The target is a CpsD/CapB family tyrosine-protein kinase from Derxia.

Target sequence: MSQAVIDLVLRLDALVPATRGRVTEFIAPSGGEGVSTVAWSFAEVAATLYGRRVLVLGITPEVLGDAPSRSRPLFEALRQGTPVDDLVSEVGHNLHAGALVPPGHSRRRTAADLSDPAVWRHMRSRFDEIVLDVPPASRSKLGLVCAPFADAVLVVLEAERTRAPVAEKLVANLRSLRANVVGTVLNRRRFYVPDALYRRL

Starting nanobody, numbered sequentially along the chain: EVKLVESGGGLVQPGGSLRLSCAASGSISSFMIMGWYRQTPGKQRDLVADINSDGRIYYGDSVKGRFTISRDNTKNTVYLQMNSLKPEDTAVYYCYGFKLPPTLYWGQGTQVTVSS

Backbone model:
Amino acid sequence: MSQAVIDLVLRLDALVPATRGRVTEFIAPSGGEGVSTVAWSFAEVAATLYGRRVLVLGITPEVLGDAPSRSRPLFEALRQGTPVDDLVSEVGHNLHAGALVPPGHSRRRTAADLSDPAVWRHMRSRFDEIVLDVPPASRSKLGLVCAPFADAVLVVLEAERTRAPVAEKLVANLRSLRANVVGTVLNRRRFYVPDALYRRL
Amino acid sequence: EVKLVESGGGLVQPGGSLRLSCAASGSISSFMIMGWYRQTPGKQRDLVADINSDGRIYYGDSVKGRFTISRDNTKNTVYLQMNSLKPEDTAVYYCYGFKLPPTLYWGQGTQVTVSS
């Protein structure tokens, strides 16, 4: 686990320089490919090995504990002037968690908030790494809405299970939105360990 | 589903030592991160130390060199050895654990008092 994720961080740094406020999106076509494990493992290595201040954003209400963002979409609260520190939970050294969409909130309103460049600038000013752990493309457009704001998009596939046309369609959709798809992560079903990061030309 | 129970707190003189234990009701191997926070009256919680699943450790600046965190997966327990204790170490110490799907677990807290 750890060495493959360290290699992923190093290869991403070579492709997209690790500058303050780098936004990296992890997205899969169908679900079950292990996106959350890959994204959180990446974030944990960036935080603890490379000393970066990391925020992971996903749809995971359990992580927030007592944080106020459970009752409001994070981006809406940020637009209204709530400091990001009041909306996220520290889950380890340099590692923070926040929710993109709390349960019960309108997805249309969330999409509008996610399109606001000022909110992204604010978050980029507060964190060295912002990691997006988005829902599968088959279940939600949220990942496609976020993708143009990401400095890098990584497509997570399940080795020997994800069909090529499904993966190609997702990449084509992302690129039609001008997202910077920098490669794929082939995840092993049995061990759930990233094997490699590929650059696709 | 998993409960974290702290023990080992108490009253100690400056320069003394205490060992805190955090016993989990289930396997700790599934936790990505486990560690300790402390809270002094009237102050915000401080991250004291944590340890990830690969054994990588963080210590807060105020405890570095005096405290040692360790993990025993066979006993499902995380330890905090606190040496050279100072009055400013007086706090309630909380064990915590983080695992996927992303969930924080907290213990009930144990009081540590460093006083003459």
């Amino acid at each position: 686990m750890s060495q493959a994720v360290i290699d992923l961080v190093l290869r991403l740094d070579a492709l997209v320089p690790a500058t303050r406020g780098r936004v990296t999106e992890f997205i899969a076509p169908s679900g079950g490919e292990g996106v959350s494990t890959v994204a959180w493992s990446f974030a944990e290595v960036a935080a603890t090995l490379y000393g970066r201040r990391v925020l992971v954003l996903g749809i995971t209400p359990e992580v927030l504990g007592d944080a106020p963002s459970r009752s409001r979409p994070l981006f809406e609260a940020l637009r209204q002037g709530t400091p990001v520190d009041d909306l996220v939970s520290e889950v380890g050294h340099n590692l923070h968690a926040g929710a993109l969409v709390p349960p019960g909130h309108s997805r249309r309103r969330t999409a509008a908030d996610l399109s606001d460049p000022a909110v992204w600038r604010h978050m980029r000013s507060r964190f060295d790494e912002i990691v997006l752990d988005v829902p599968p493309a088959s279940r939600s457009k949220l990942g496609l809405v976020c993708a143009p704001f990401a400095d890098a998009v990584l497509v997570v596939l399940e080795a020997e299970r994800t069909r090529a046309p499904v993966a190609e369609k997702l990449v084509a959709n992302l690129r039609s939105l001008r997202a910077n798809v920098v490669g794929t992560v082939l995840n092993r079903r049995r061990f759930y360990v990233p094997d490699a990061l590929y650059r696709r030309l | 589903e998993v409960k974290l129970v702290e023990s080992g707190g108490g009253l100690v003189q400056p320069g003394g030592s205490l060992r805190l234990s955090c016993a989990a009701s289930g396997s700790i191997s599934s936790f990505m991160i486990m560690g300790w926070y402390r809270q002094t009256p009237g102050k915000q919680r401080d991250l004291v130390a944590d340890i990830n699943s690969d054994g990588r450790i963080y210590y807060g600046d105020s405890v570095k060199g005096r405290f040692t965190i360790s993990r025993d997966n066979t006993k499902n327990t995380v330890y905090l050895q606190m040496n050279s204790l100072k009055p400013e170490d007086t706090a309630v110490y909380y064990c915590y654990g983080f695992k996927l799907p992303p969930t924080l677990y907290w213990g009930q807290g144990t009081q540590v008092t460093v006083s003459s």

All structures and changes in binding described here are predicted, and none has been measured.

The first variant, Y96D, underperforms the starting design in silico. Y96, at the base of the binder's CDR3, only grazes target V91 and G92. The aspartate forms a salt bridge with target K141, but the nanobody docks differently, so that charge pair belongs to another pose rather than adding to the original one.

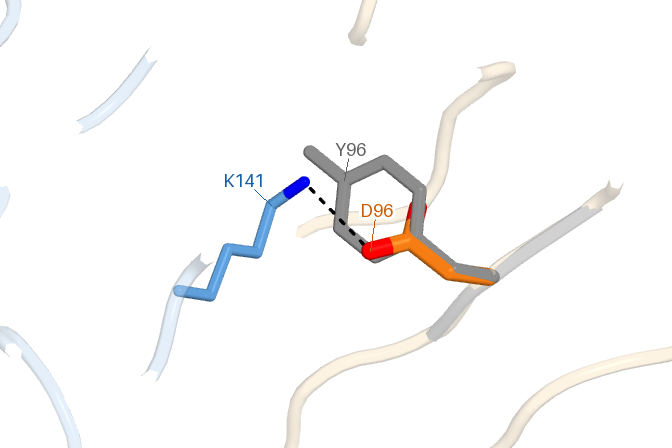
Y96D near target K141, with the old binder laid onto the new pose; in close-ups the old side chain is gray, the new one orange and target residues blue. Only one of the repeated predictions is pictured each time, with dashes for its possible hydrogen bonds; the text goes by what most predictions agree on, which may be fewer bonds.

With L104Q, also in CDR3, predicted binding is stronger. The leucine simply packs against V91 on a target strand. Glutamine keeps that contact and adds a hydrogen bond to the backbone of target E90, which suggests that this spot rewards a polar tip. Elsewhere, binder Y96 now packs against V91 and bonds to its backbone, and binder R56 bonds to target T48. This variant becomes the current lead.

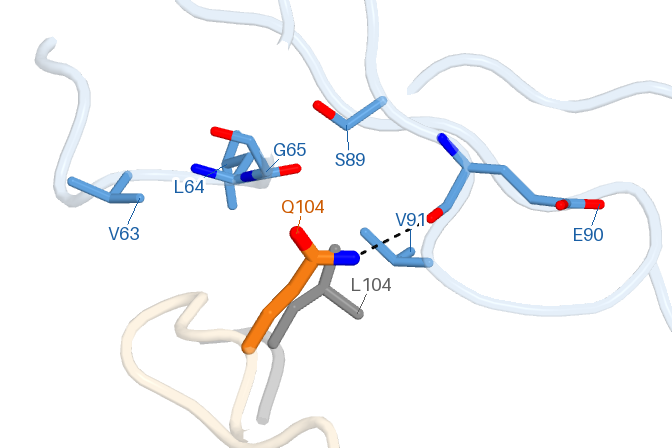
L104Q beside target S89, E90 and V91.

Y58R, in CDR2, underperforms the current lead by a wide margin in silico. The tyrosine rests against H93 in a target loop. Arginine still packs there and even adds a hydrogen bond, but binder L47 and D50 lose their contacts with H93, and binder Y96 stops packing on target V91. The aromatic ring may be what keeps this cluster seated.

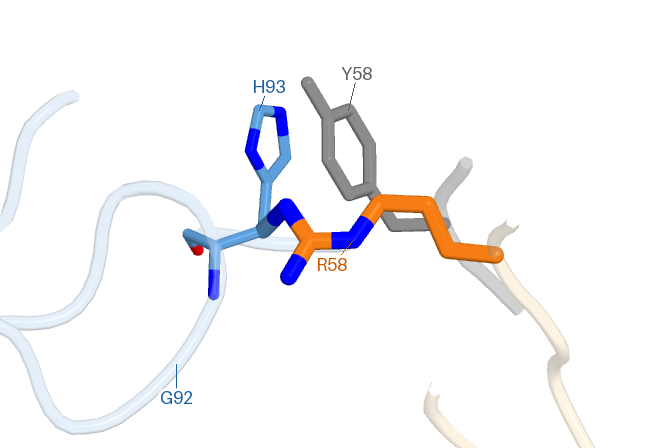
Y58R with target G92 and H93.

Predicted binding is much weaker for I33W/P102M/T103M. In the lead, CDR1 residue I33 brushes target V91, G92 and L95, while in CDR3 P102 packs against target W40 and T103 skims target V63 and L64. The variant cannot be placed reliably on the target. Three larger side chains may crowd the interface, but their effects cannot be separated.

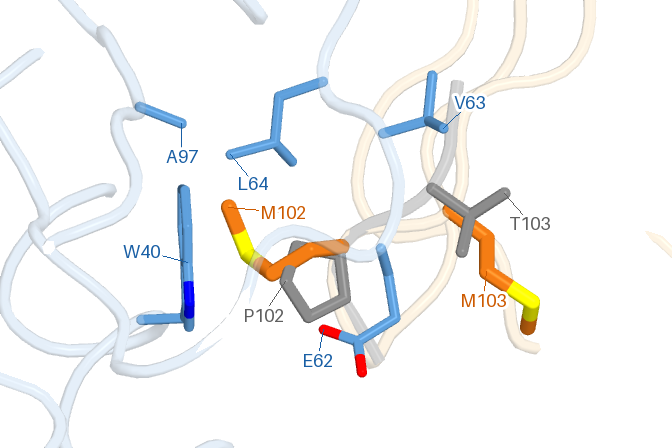
P102M and T103M near target W40, V63 and L64, with the variant laid onto the earlier design's pose.

The CDR2 substitution R56I outperforms the lead in silico. The arginine hydrogen-bonds to target S2 and T48, forms a salt bridge with target E44 and packs against target L49. Isoleucine retains only the L49 packing, while binder D54 gains a bond to the backbone of target M1. The contacts alone do not explain the gain, though a compact hydrophobic side chain may suit this patch of helix better than a flexible, charged one. R56I is carried forward.

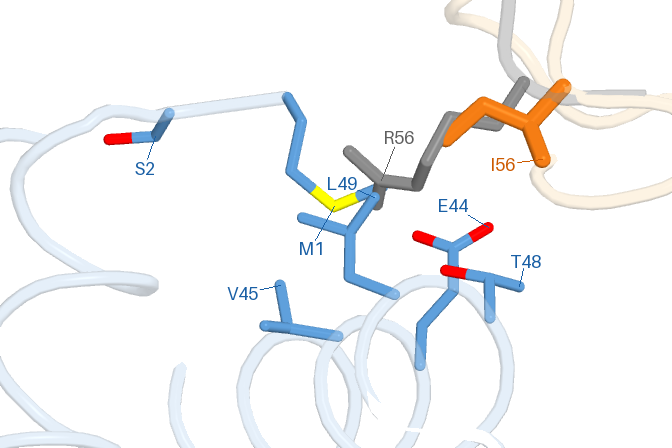
R56I among target S2, E44, T48 and L49.

N52Q weakens predicted binding. In CDR2, N52 packs against target E44 and hydrogen-bonds to it. Glutamine, one methylene longer, keeps the packing and reaches target T48 and the H93 backbone, but gives up the E44 bond. Binder S53 and D54 pick up bonds to E44 instead, and D54 lets go of target M1. The shorter amide seems to fit the loop better, despite these new contacts.

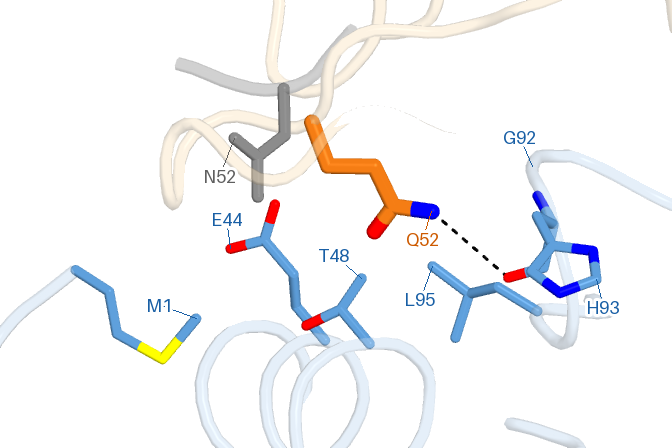
N52Q with target E44, T48 and H93.

The combination N52L/Y58H/L100T falls far behind the current lead in silico. It removes the amide that bonds to target E44, changes the ring lying on target H93 and shortens the CDR3 leucine that packs against target W40. No dependable pose emerges, and any of the three could be responsible.

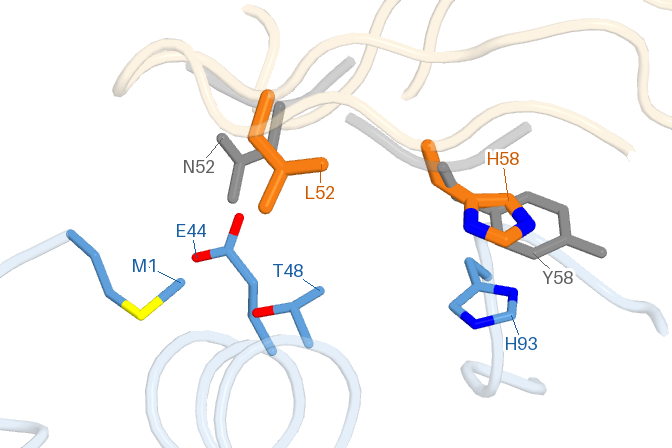
N52L and Y58H near target E44 and H93.

For I33V/M34S/T103V, predicted binding is essentially unchanged. Valine at binder position 33 packs against target G92 just as isoleucine does. Neither residue at position 34 makes a lasting target contact, and position 103 loses only a glancing touch on target V63. Little changes at the interface, and the lead stays as it is.

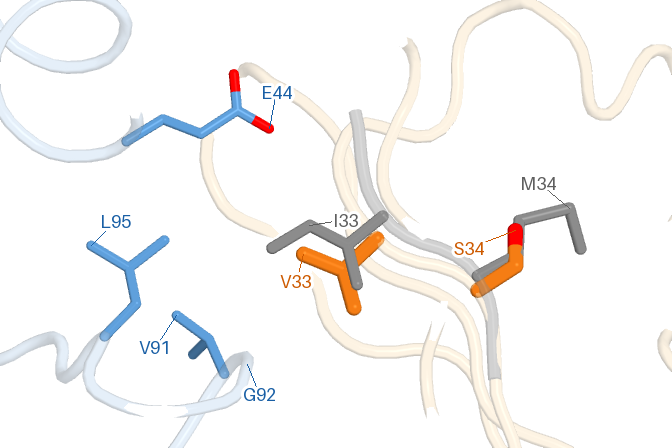
I33V and M34S near target V91, G92 and L95.

I33R/S53G/D54S gives stronger predicted binding. Where isoleucine packs only against target G92, arginine also lies along target L95 and E44, forms a salt bridge with E44 and hydrogen-bonds to the target H93 backbone. Its long stem and charged tip thus engage both the helix and the neighboring loop. In CDR2, position 53 has no stable contact before or after, and S54 keeps the aspartate's packing and backbone bond at target M1. The contacts point toward R33, although this variant does not isolate it. All three substitutions enter the current lead.

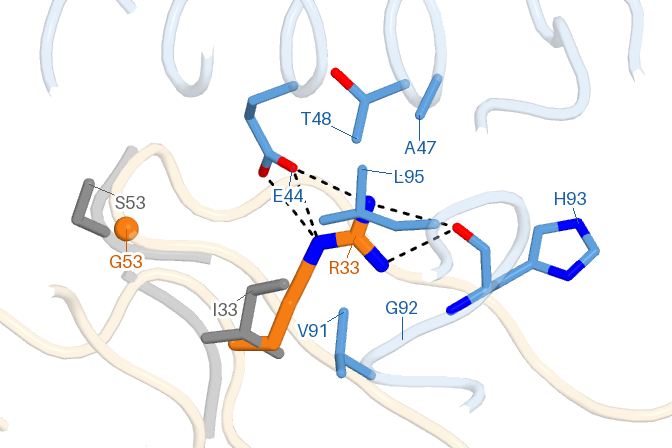
I33R and S53G with target E44, G92, H93 and L95.

In CDR3, F98L underperforms in silico. The phenylalanine packs against both target W40 and V91, whereas leucine loses W40 and only brushes V91 and target L95. The surroundings shift too. Binder Y37 trades its bond to target E90 for one to the G92 backbone, and binder P102 picks up target V63, but binder Q104 loses its E90 bond and binder N52 its packing on target E44. Spanning W40 and V91 probably takes the larger ring.

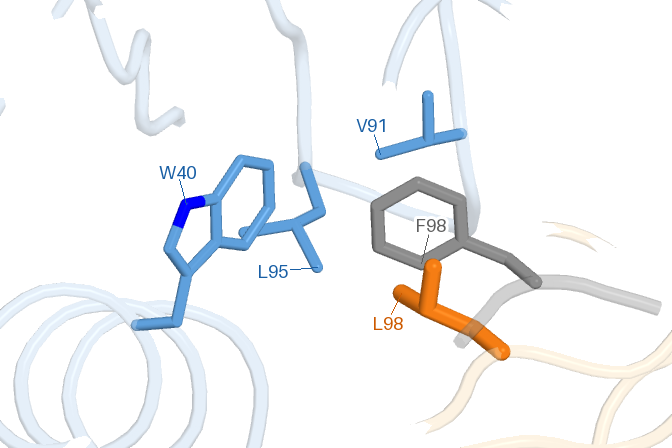
F98L beside target W40, V91 and L95.

Predicted binding also weakens with R33N. Asparagine bonds to the backbone of target V91, but gives up the arginine's salt bridge to target E44, its bond to the H93 backbone and all its packing. This single substitution shows that R33 matters to the current lead, probably through both reach and charge.

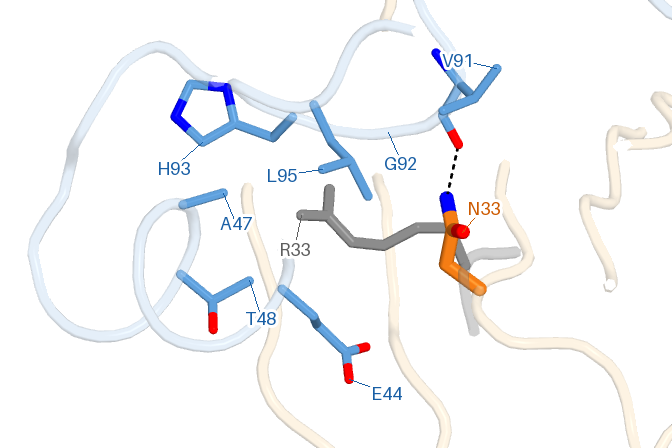
R33N with target E44, V91, H93 and L95.

F31Y/G53S/S54A performs about as well as the lead in silico. Binder positions 31 and 53 make no persistent target contact with either residue. A54 still packs against target M1 without the serine's hydrogen bond, so that bond appears dispensable. These substitutions are not kept.

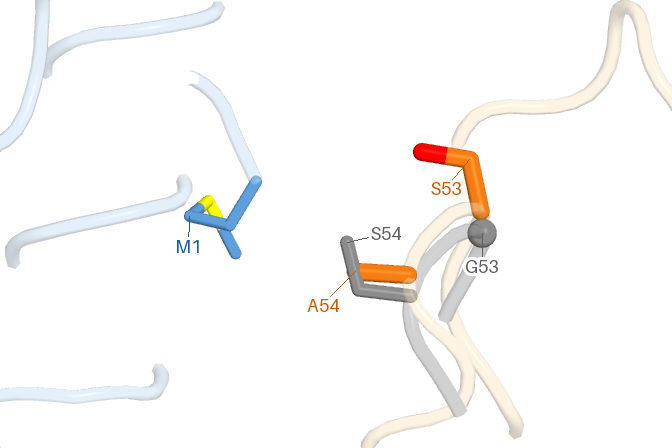
S54A and G53S near target M1.

Q104E sharply weakens predicted binding. In the lead, the glutamine packs against target L64 and V91 and bonds to the target E90 backbone, while the variant has no trustworthy pose. Glutamate is nearly the same shape, but its side chain cannot donate a hydrogen bond and brings negative charge toward an acidic part of the target. Since neutral leucine is tolerated here, the charge is the likelier problem.

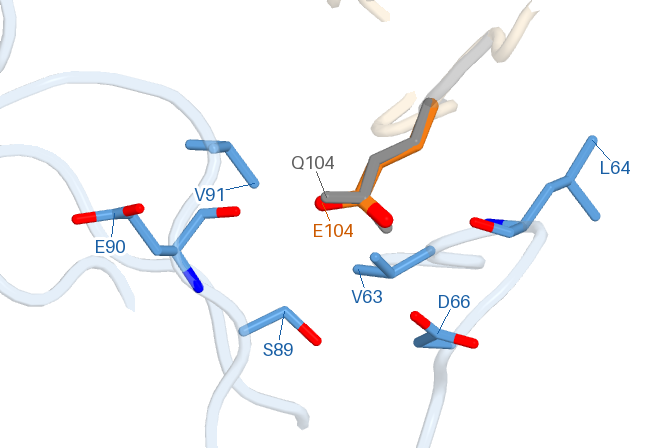
Q104E near target L64, D66, E90 and V91, with the variant laid onto the earlier design's pose.

S54M/Y58L/P102L underperforms badly in silico. It replaces the small residue at target M1, the aromatic ring on target H93 and the proline against target W40 and P61. With no reliable pose, the loss cannot be assigned to any one substitution.

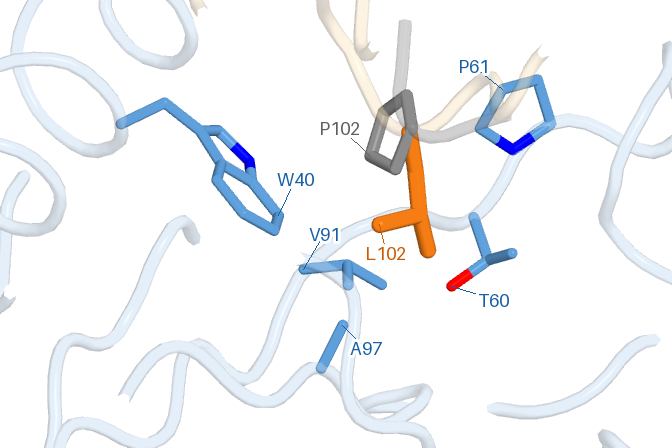
P102L near target W40 and P61.

Y58R, now made in the current lead, again leaves predicted binding far weaker. The tyrosine still packs against target H93, and this time the arginine variant cannot be docked with confidence. The same result in two backgrounds strengthens the case for tyrosine here.

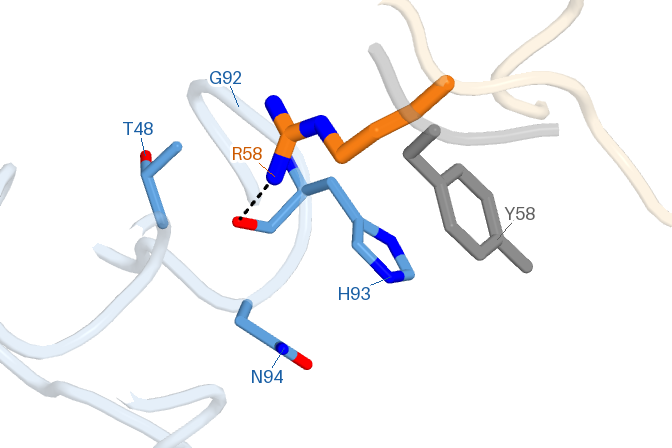
Y58R beside target G92, H93 and N94.

With R33E/I56N/F98H, predicted binding drops steeply. The variant reverses the charge facing target E44 and puts more polar side chains where the lead packs against target T48 and L49, and against W40 and V91. Each change is plausibly harmful, but no convincing pose is found and none is tested alone.

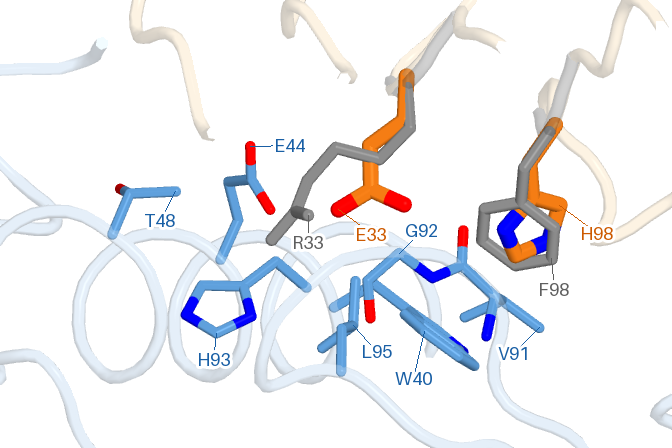
R33E and F98H near target W40, E44 and V91, with the variant laid onto the earlier design's pose.

The best design overall carries I33R/S53G/D54S/R56I/L104Q. It far outperforms the starting nanobody in silico, and its interface is modelled with confidence.

Final sequence: EVKLVESGGGLVQPGGSLRLSCAASGSISSFMRMGWYRQTPGKQRDLVADINGSGIIYYGDSVKGRFTISRDNTKNTVYLQMNSLKPEDTAVYYCYGFKLPPTQYWGQGTQVTVSS

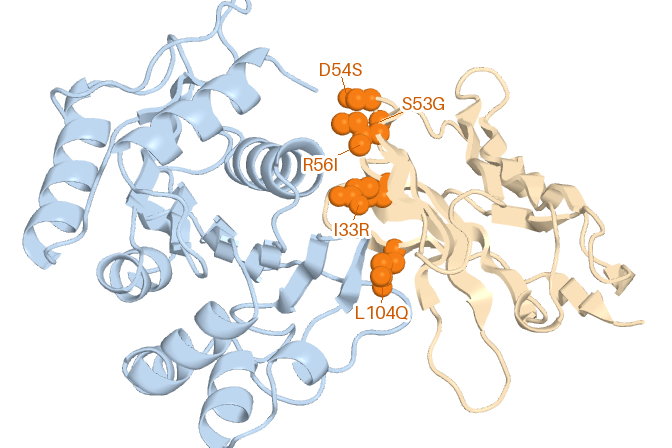
The whole final complex, with the target pale blue, the binder pale orange and side chains that differ from the start as orange spheres.

The predictions favor a binder that grips both the target helix bearing W40, E44, T48 and L49 and the stretch from E90 to H93. Target E44 is best met by a long, positive side chain at binder position 33 and a short amide at 52. Target W40 and V91 favor the aromatic F98, with binder M32, L100 and P102 also covering W40. Target H93 favors tyrosine at 58, supported by binder L47 and D50. Isoleucine suits position 56 against target T48 and L49, and a neutral amide suits 104 at the target E90 backbone, with binder Y37 and Y96 holding the same strand.

Binder positions 31, 34, 53, 54 and 103 appear to tolerate the modest changes tried. The predictions argue against negative charge at 96 or 104, arginine at 58, a longer amide at 52, and a shorter side chain in place of R33 or F98. They also disfavor a new hydrogen bond or salt bridge that comes at the cost of the contacts around it.